The target is N-acetylmuramic acid 6-phosphate etherase from Escherichia coli, in a sequence that may be one domain of it.

Target sequence: MWSPTNEKLHVRQVNIVKNATGCNAEQAEAALIACERNCKTAIVMVLKNLDAAEAKKRLDQHGGFIRQVLDKE

Starting binder, a nanobody: QVKLEESGGGSVQTGGSLRLTCAASGRTSGIEAMGWFRQAPGKEREFVSGINTISGRTGYADSVKGRFTISRDNAKNTVDLQMNSLKPEDTAIYYCAAERIEEIGYGDEIITYWGQGTQVTVSS

The two are predicted to dock like this:
Amino acid sequence: MWSPTNEKLHVRQVNIVKNATGCNAEQAEAALIACERNCKTAIVMVLKNLDAAEAKKRLDQHGGFIRQVLDKE
Amino acid sequence: QVKLEESGGGSVQTGGSLRLTCAASGRTSGIEAMGWFRQAPGKEREFVSGINTISGRTGYADSVKGRFTISRDNAKNTVDLQMNSLKPEDTAIYYCAAERIEEIGYGDEIITYWGQGTQVTVSS
Repeated sequence: MWSPTNEKLHVRQVNIVKNATGCNAEQAEAALIACERNCKTAIVMVLKNLDAAEAKKRLDQHGGFIRQVLDKE
Repeated sequence: QVKLEESGGGSVQTGGSLRLTCAASGRTSGIEAMGWFRQAPGKEREFVSGINTISGRTGYADSVKGRFTISRDNAKNTVDLQMNSLKPEDTAIYYCAAERIEEIGYGDEIITYWGQGTQVTVSS
């Protein structure tokens, strides 16, 4: 029986946020926990210094295209 | 790689309607946003509409709200843009776009894929 996929997904999520933002694993994990583990939301939280609700709002306004949020703001 | 193919462009008179379709093929798992951008002559490419493929939430540029509707067919990996009440100002090349998280070398990156574009012309 293979191990639960949640552990592999959580490691990958942390790595995605770290690579996109340059933050450490603790900062990435904190952002991910705050936004129900959505990587794009966490990246916006870290790079724009926003809470999860505002980061999600910015992403929704651009249909989920994070490059629009990061580049225009 | 992800390949995006647009269809449905063409010419229409002011007040008319067109429906654009974008089909995604290749490594489509991990696409988290799909949508449409447009570029009119002499202007920069601009966001038109997008859909978060995980949550289903949609976003629209102010200039198209109430006239354009984006929808996604999960089974076919297609995204449609229904364009109603078209105006000459909507004349542009419309590009499908998709955002995907890619594993590359040292870690994951967020990559935007673009279609080749389809012309929409709205005459008065």

Every structure and every effect below is computed: the effects follow how a structure prediction model scores the interface, and no experiment has confirmed any of them.

The first round makes one change in CDR3, Glu99→Pro. In the starting design, which is the first reference, Glu99 forms a salt bridge with the target's Lys40, lies against Phe65, and its side chain hydrogen-bonds to the backbone of Ile66 and Arg67. The Glu99→Pro variant shows much reduced predicted binding to the target. The model no longer gives a pose reliable enough to read contacts from. Proline has neither the charge nor the polar side chain for those bonds, which probably explains the loss. The reference stays as it was.

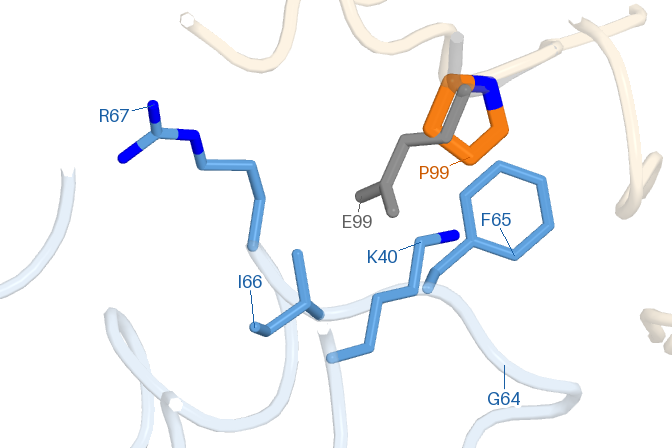
Binder Glu99 (gray) and Pro99 (orange), the variant laid onto the earlier pose, with target Lys40, Gly64, Phe65, Ile66 and Arg67 in blue. Each close-up shows one of several predicted models, with close polar atoms joined by dashes; some don't hold up in repeat predictions, and the text doesn't count them.

The next round pairs Gly35→Leu in CDR1 with Gly59→Arg in CDR2. Gly35 only grazes the target's Phe65, and Gly59 makes slight contact with Asp60, Gln61 and Gly63. In the Gly35→Leu + Gly59→Arg variant, the binder's hold on the target is predicted to be much weaker. Again no trustworthy pose emerges. Both changes put a large side chain where there was none, so crowding is a fair guess, but the pair cannot say which one matters. Neither is kept.

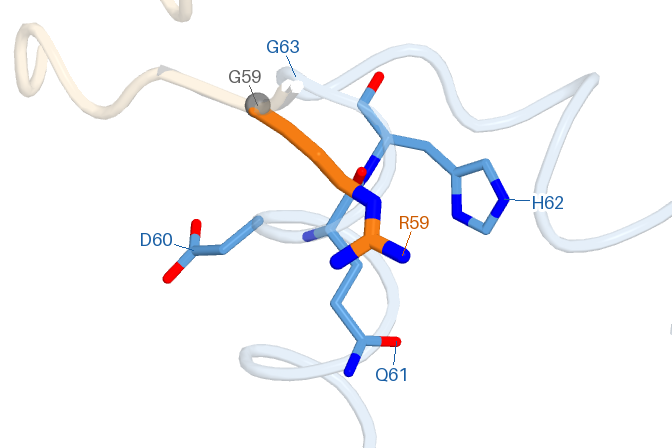
Binder Gly59 and its replacement Arg59, the variant laid onto the earlier pose, near target Asp60, Gln61, His62 and Gly63.

Now Glu32→Asn in CDR1 is combined with Arg57→Pro in CDR2. Glu32 has only a weak contact with the target's Lys40. Arg57 forms a salt bridge with Asp60 but also sits near Lys56, which carries the same charge. With the reference as the baseline, Glu32→Asn + Arg57→Pro raises predicted affinity for the target. Asn32 hydrogen-bonds to Lys40 and rests against it, and Pro57 lies against Asp60; elsewhere, the binder's Asp108 loses its salt bridge with Arg12. Relief from the repulsion at Lys56 may help, though the two changes are not separated. Both are carried forward.

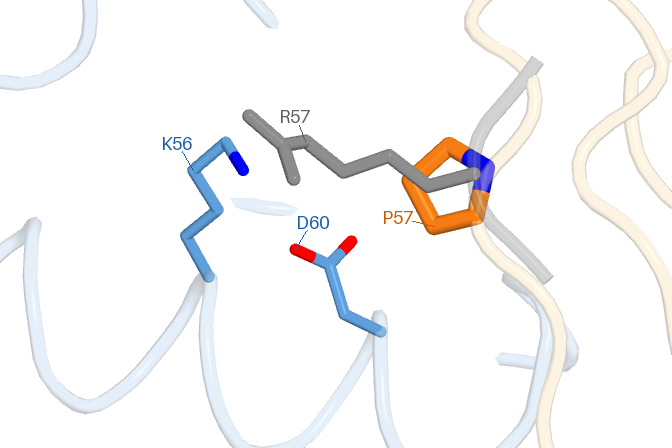
Binder Arg57 and its replacement Pro57, with target Lys56 and Asp60.

This round changes position 32 alone: Asn32→Asp. Asn32 is the residue just described, hydrogen-bonded to the target's Lys40. Once Asn32→Asp is introduced, the binder becomes, by prediction, a tighter one. Asp32 keeps the contact with Lys40 and adds a salt bridge, while Asp108 recovers its own with Arg12. A negative charge facing a lysine is the likely reason. Asp32 joins the reference.

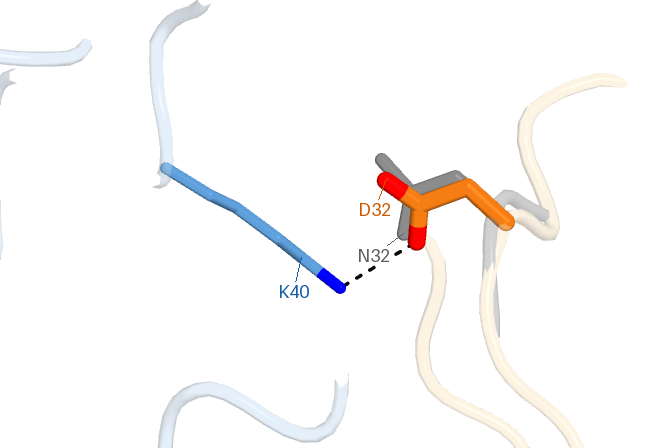
Binder Asn32 and its replacement Asp32, with target Lys40.

Position 32 changes again, Asp32→Ser, which puts the salt bridge to the target's Lys40 at stake. The Asp32→Ser variant shows much reduced predicted binding to the target. Ser32 still touches Lys40 and hydrogen-bonds to it through its backbone, but the charge is gone. Glu99 also loses its salt bridge with Lys40, Phe47 leaves Gln68, and Pro57 leaves Asp60; a new backbone-to-backbone bond from Ile51 to Gly63 does not make up for this. The missing charge is the simplest explanation. Asp32 stays.

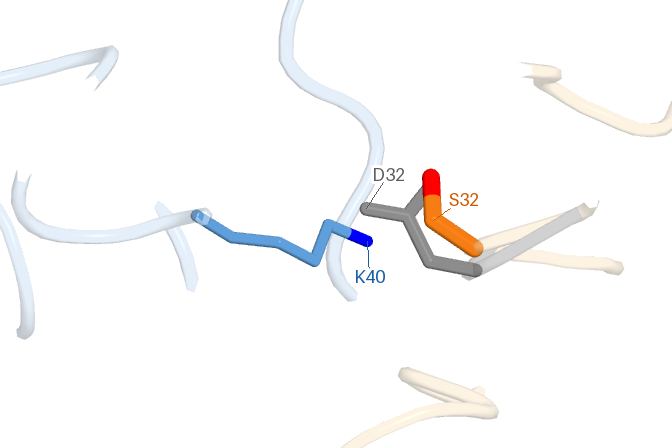
Binder Asp32 and its replacement Ser32, the old binder laid onto the new pose, with target Lys40.

Gly59→Pro in CDR2 is tried with Ile101→Val in CDR3. Gly59 lightly touches the target's Asp60, Gln61, His62 and Gly63; Ile101 sits against Ile16. In the Gly59→Pro + Ile101→Val variant, the binder's hold on the target is modelled as much weaker. Pro59 gains contact with Gln61 and Gly63, Val101 meets Lys40 instead of Ile16, and Glu109 reaches Asn19 and Ala20. In exchange, Phe47 loses Gln68, Asn52 loses its backbone-to-backbone bond with Gly63, and Asp108 loses Arg12. These losses may outweigh the gains, but the pair leaves the cause unassigned. The reference stands.

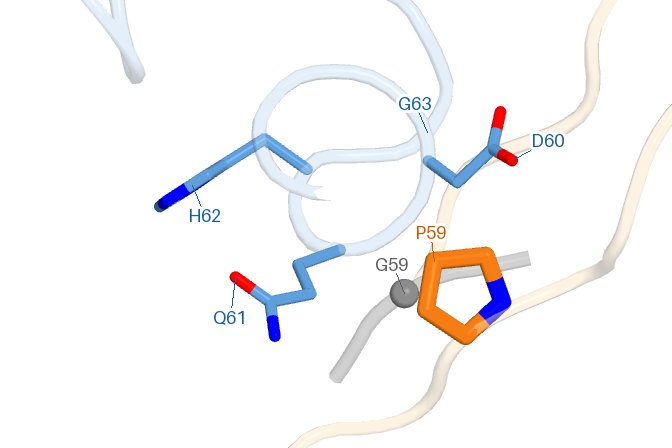
Binder Gly59 and its replacement Pro59, with target Asp60, Gln61, His62 and Gly63.

Two neighbours in CDR1 change together: Asp32→Lys + Ala33→Leu. Asp32 holds the target's Lys40 by its salt bridge, and Ala33 lies against Gly64 and Phe65. With the reference as the baseline, Asp32→Lys + Ala33→Leu greatly lowers predicted affinity for the target. Lys32 has no steady contact, while Leu33 keeps both of Ala33's. The whole pose shifts, and the contacts of Asn52 with Gly63 and Pro57 with Asp60 disappear. Two lysines would repel each other, a likely part of the trouble, though Leu33 may contribute. Neither change is kept.

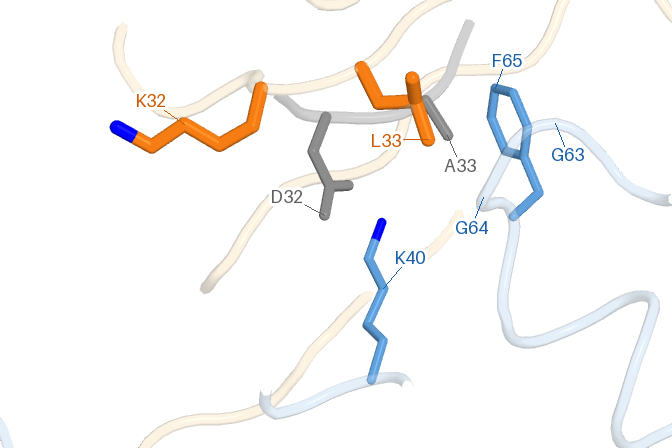
Binder Asp32 and Ala33 with their replacements Lys32 and Leu33, near target Lys40, Gly63, Gly64 and Phe65.

Ala33→Val comes next, joined by Gly107→Leu in CDR3. Ala33 touches the target's Gly64 and Phe65; Gly107 has a marginal contact with Asn19. Once Ala33→Val + Gly107→Leu is introduced, the binder becomes a weaker one in the model's estimate. Val33 keeps Phe65 but not Gly64, and Leu107 hydrogen-bonds to Arg67 through its backbone. The pose shifts again, with Asn52 and Pro57 losing their contacts. Added bulk may be responsible, at either position or both. The reference is unchanged.

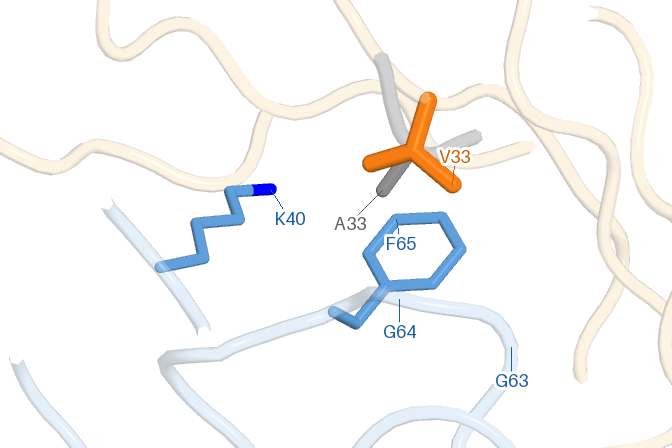
Binder Ala33 and its replacement Val33, near target Lys40, Gly63, Gly64 and Phe65.

This round joins Gly35→Arg in CDR1 to Thr112→Pro in CDR3. Gly35 is lightly placed beside the target's Phe65, and Thr112 beside Arg67. The Gly35→Arg + Thr112→Pro variant shows much reduced predicted binding to the target. No dependable pose remains, so there are no new contacts to compare. A long, charged side chain beside Phe65 is a plausible culprit, but Pro112 cannot be excluded. Both are dropped.

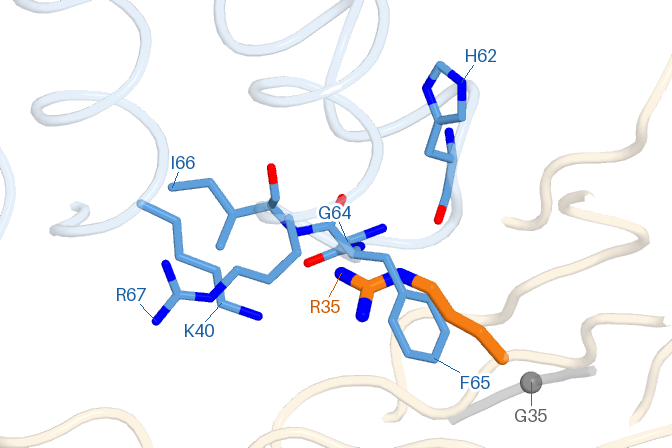
Binder Gly35 and its replacement Arg35, the variant laid onto the earlier pose, near target Lys40, His62, Gly64, Phe65, Ile66 and Arg67.

Position 35 is now changed by itself, Gly35→Phe, with the same slight contact to the target's Phe65 as the starting point. In the Gly35→Phe variant, the binder's hold on the target is predicted to be much weaker. The pose is again too uncertain to read. Phenylalanine could in principle suit an aromatic neighbour, so size is the more likely problem. Gly35 stays.

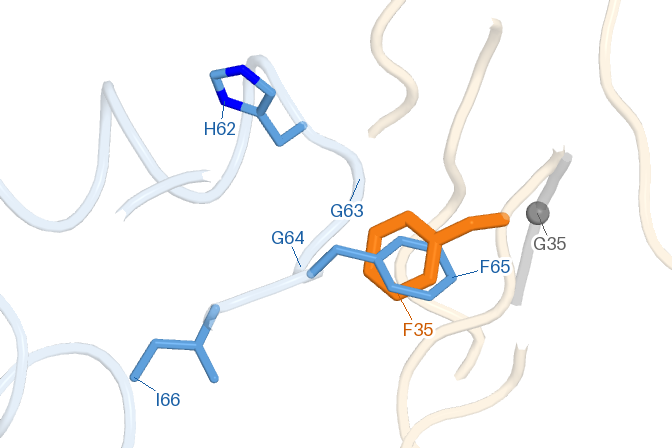
Binder Gly35 and its replacement Phe35, the variant laid onto the earlier pose, near target His62, Gly63, Gly64, Phe65 and Ile66.

Met34→Phe in CDR1 is combined with Ile51→Lys in CDR2. Met34 brushes the target's Phe65, and Ile51 brushes Gly63. With the reference as the baseline, Met34→Phe + Ile51→Lys lowers predicted affinity for the target. Phe34 does no more than Met34 did, and Lys51 has no lasting contact. In a shifted pose, the side chain of Asn52 bonds to Lys40 and to the backbone of Gly63, but Ala33 loses Gly64 and Phe47 loses Gln68. Swapping a greasy side chain for a charged one may be the cause; the pair does not settle it. The reference remains.

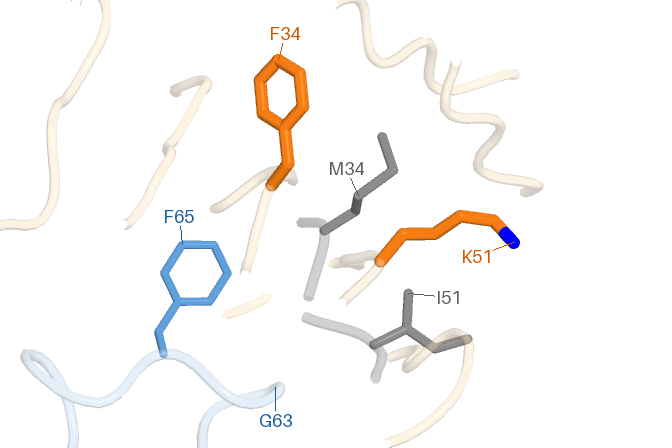
Binder Met34 and Ile51 with their replacements Phe34 and Lys51, near target Gly63 and Phe65.

Gly59→Ser is tested alone, at the CDR2 position that skims the target's Asp60, Gln61, His62 and Gly63. Once Gly59→Ser is introduced, the binder becomes, by prediction, a weaker one. The side chain of Ser59 does hydrogen-bond to the backbone of Asp60. Meanwhile Phe47 trades Gln68 for Gly63, Asn52 loses its backbone bond with Gly63, and Pro57 leaves Asp60. Even a small side chain seems to disturb the neighbouring contacts. Gly59 stays.

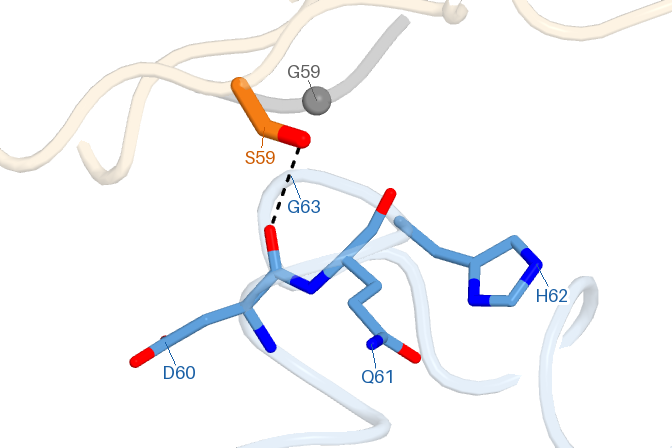
Binder Gly59 and its replacement Ser59, with target Asp60, Gln61, His62 and Gly63.

Ala98→Ser and Glu103→Thr, both in CDR3, go in together. Ala98 grazes the target's Phe65, and Glu103 has no steady contact. The Ala98→Ser + Glu103→Thr variant shows essentially unchanged predicted binding to the target. Ser98 touches Phe65 as lightly as before, and Thr103 only skims Arg12. With so little contact gained or lost, a flat result is unsurprising. Neither change is adopted.

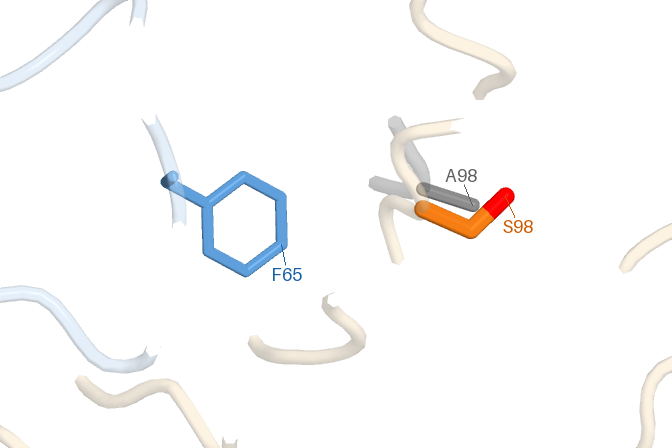
Binder Ala98 and its replacement Ser98, with target Phe65.

Tyr106→Arg and Glu109→Pro, also in CDR3, change two residues that have no steady contact with the target. In the Tyr106→Arg + Glu109→Pro variant, the binder's hold on the target is predicted to be stronger. Pro109 lies against Ile16, Asn19 and Ala20, while Arg106 barely reaches Asn19. Ile101 adds Lys40, Glu103 meets Ile16, and Gly105 hydrogen-bonds to Asn19 through its backbone; Asp108 gives up Arg12 and Ile16. Nonpolar contact by Pro109 is a likely source of the gain, though Arg106 arrives with it. Both enter the reference.

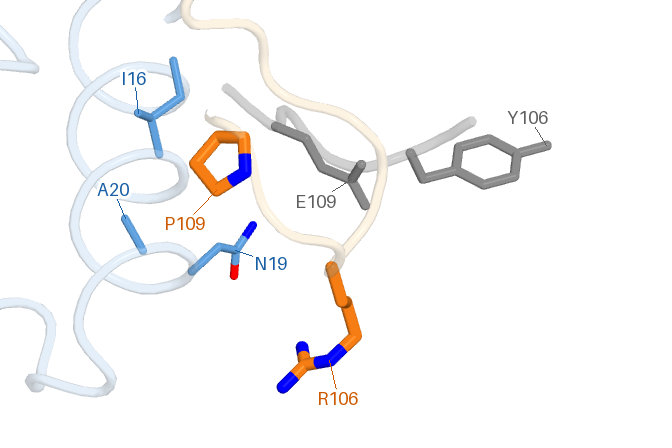
Binder Tyr106 and Glu109 with their replacements Arg106 and Pro109, near target Ile16, Asn19 and Ala20.

The new proline is changed in Pro109→Val, together with Ile51→Asn in CDR2. Pro109 contacts the target's Ile16, Asn19 and Ala20; Ile51 has its faint touch on Gly63. With the reference as the baseline, Ile51→Asn + Pro109→Val greatly lowers predicted affinity for the target. Val109 keeps Asn19 and Ala20 but not Ile16, and Asn51 has no steady contact. Ala33 loses Gly64 and Phe47 loses Gln68. A polar residue in place of Ile51 may be harmful, but the two changes remain entangled. Pro109 and Ile51 stay.

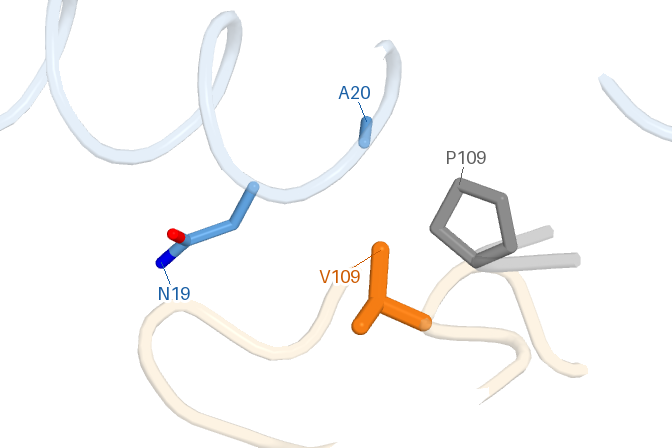
Binder Pro109 and its replacement Val109, the old binder laid onto the new pose, with target Asn19 and Ala20.

Ile51→Met is paired with Glu103→Pro in CDR3. Ile51 still only brushes the target's Gly63, but Glu103 now touches Arg12, Asn15 and Ile16 and hydrogen-bonds to Asn15. Once Ile51→Met + Glu103→Pro is introduced, the binder becomes a weaker one, according to the model. Met51 touches Gly63 no better, and Pro103 keeps only Arg12. Losing a polar, negatively charged side chain near Arg12 and Asn15 is the likelier reason, though Met51 is not ruled out. The reference holds.

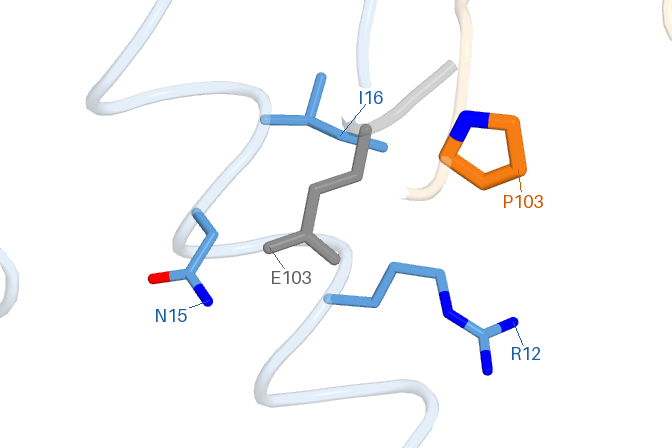
Binder Glu103 and its replacement Pro103, with target Arg12, Asn15 and Ile16.

The overall best is therefore the design with Glu32→Asp + Arg57→Pro + Tyr106→Arg + Glu109→Pro relative to the start, and it is predicted to bind far better than the starting nanobody.

Final sequence: QVKLEESGGGSVQTGGSLRLTCAASGRTSGIDAMGWFRQAPGKEREFVSGINTISGPTGYADSVKGRFTISRDNAKNTVDLQMNSLKPEDTAIYYCAAERIEEIGRGDPIITYWGQGTQVTVSS

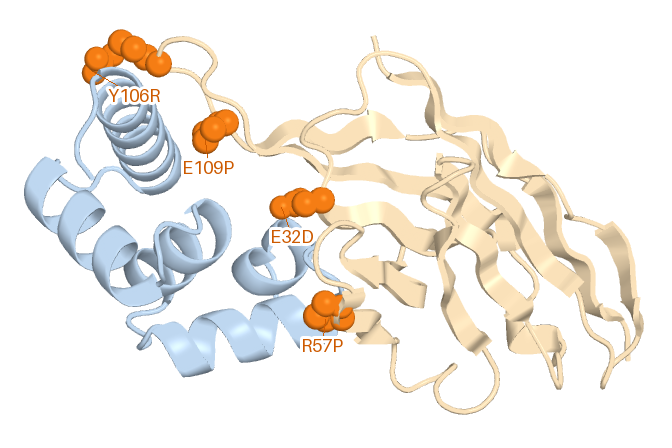
The whole final complex, target pale blue and binder pale orange, with the side chains that differ from the start as orange spheres.

What the predictions favor for this target is, first, negative charge around its Lys40. Asp32 does better than Asn or Ser there, each tested alone, and Lys32 fails in a pair. Glu99 serves the same lysine and also bonds to the backbone of Ile66 and Arg67; proline there is very costly. In the final model, Asp108 forms a salt bridge with Arg67, and Glu103 reaches Arg12 and Asn15. Glu103 appears worth keeping in that setting, although replacing it made little difference before the Arg106 and Pro109 changes.

Second, the surface around Ile16, Asn19 and Ala20 seems to welcome compact nonpolar side chains, with Pro109 and Ile101 as the examples. Valine looks poorer at both, but only in paired changes. Pro57 beside Asp60 is likewise a promising choice rather than an isolated result.

Third, the stretch from Asp60 to Phe65 calls for small residues in close quarters. Gly35 should stay glycine, since Phe alone is very damaging and Leu and Arg fail in pairs. Gly59 should too: Ser alone weakens the design, and Arg and Pro fail in pairs. Ala33 is best left small, and Ile51 left as it is, with the caution that their replacements were never tested alone.

Finally, a new contact is not enough by itself. Several weakened variants gain a hydrogen bond while Phe47 loses Gln68 or Asn52 loses its backbone bond with Gly63, so a change is best judged by what it does to the whole interface.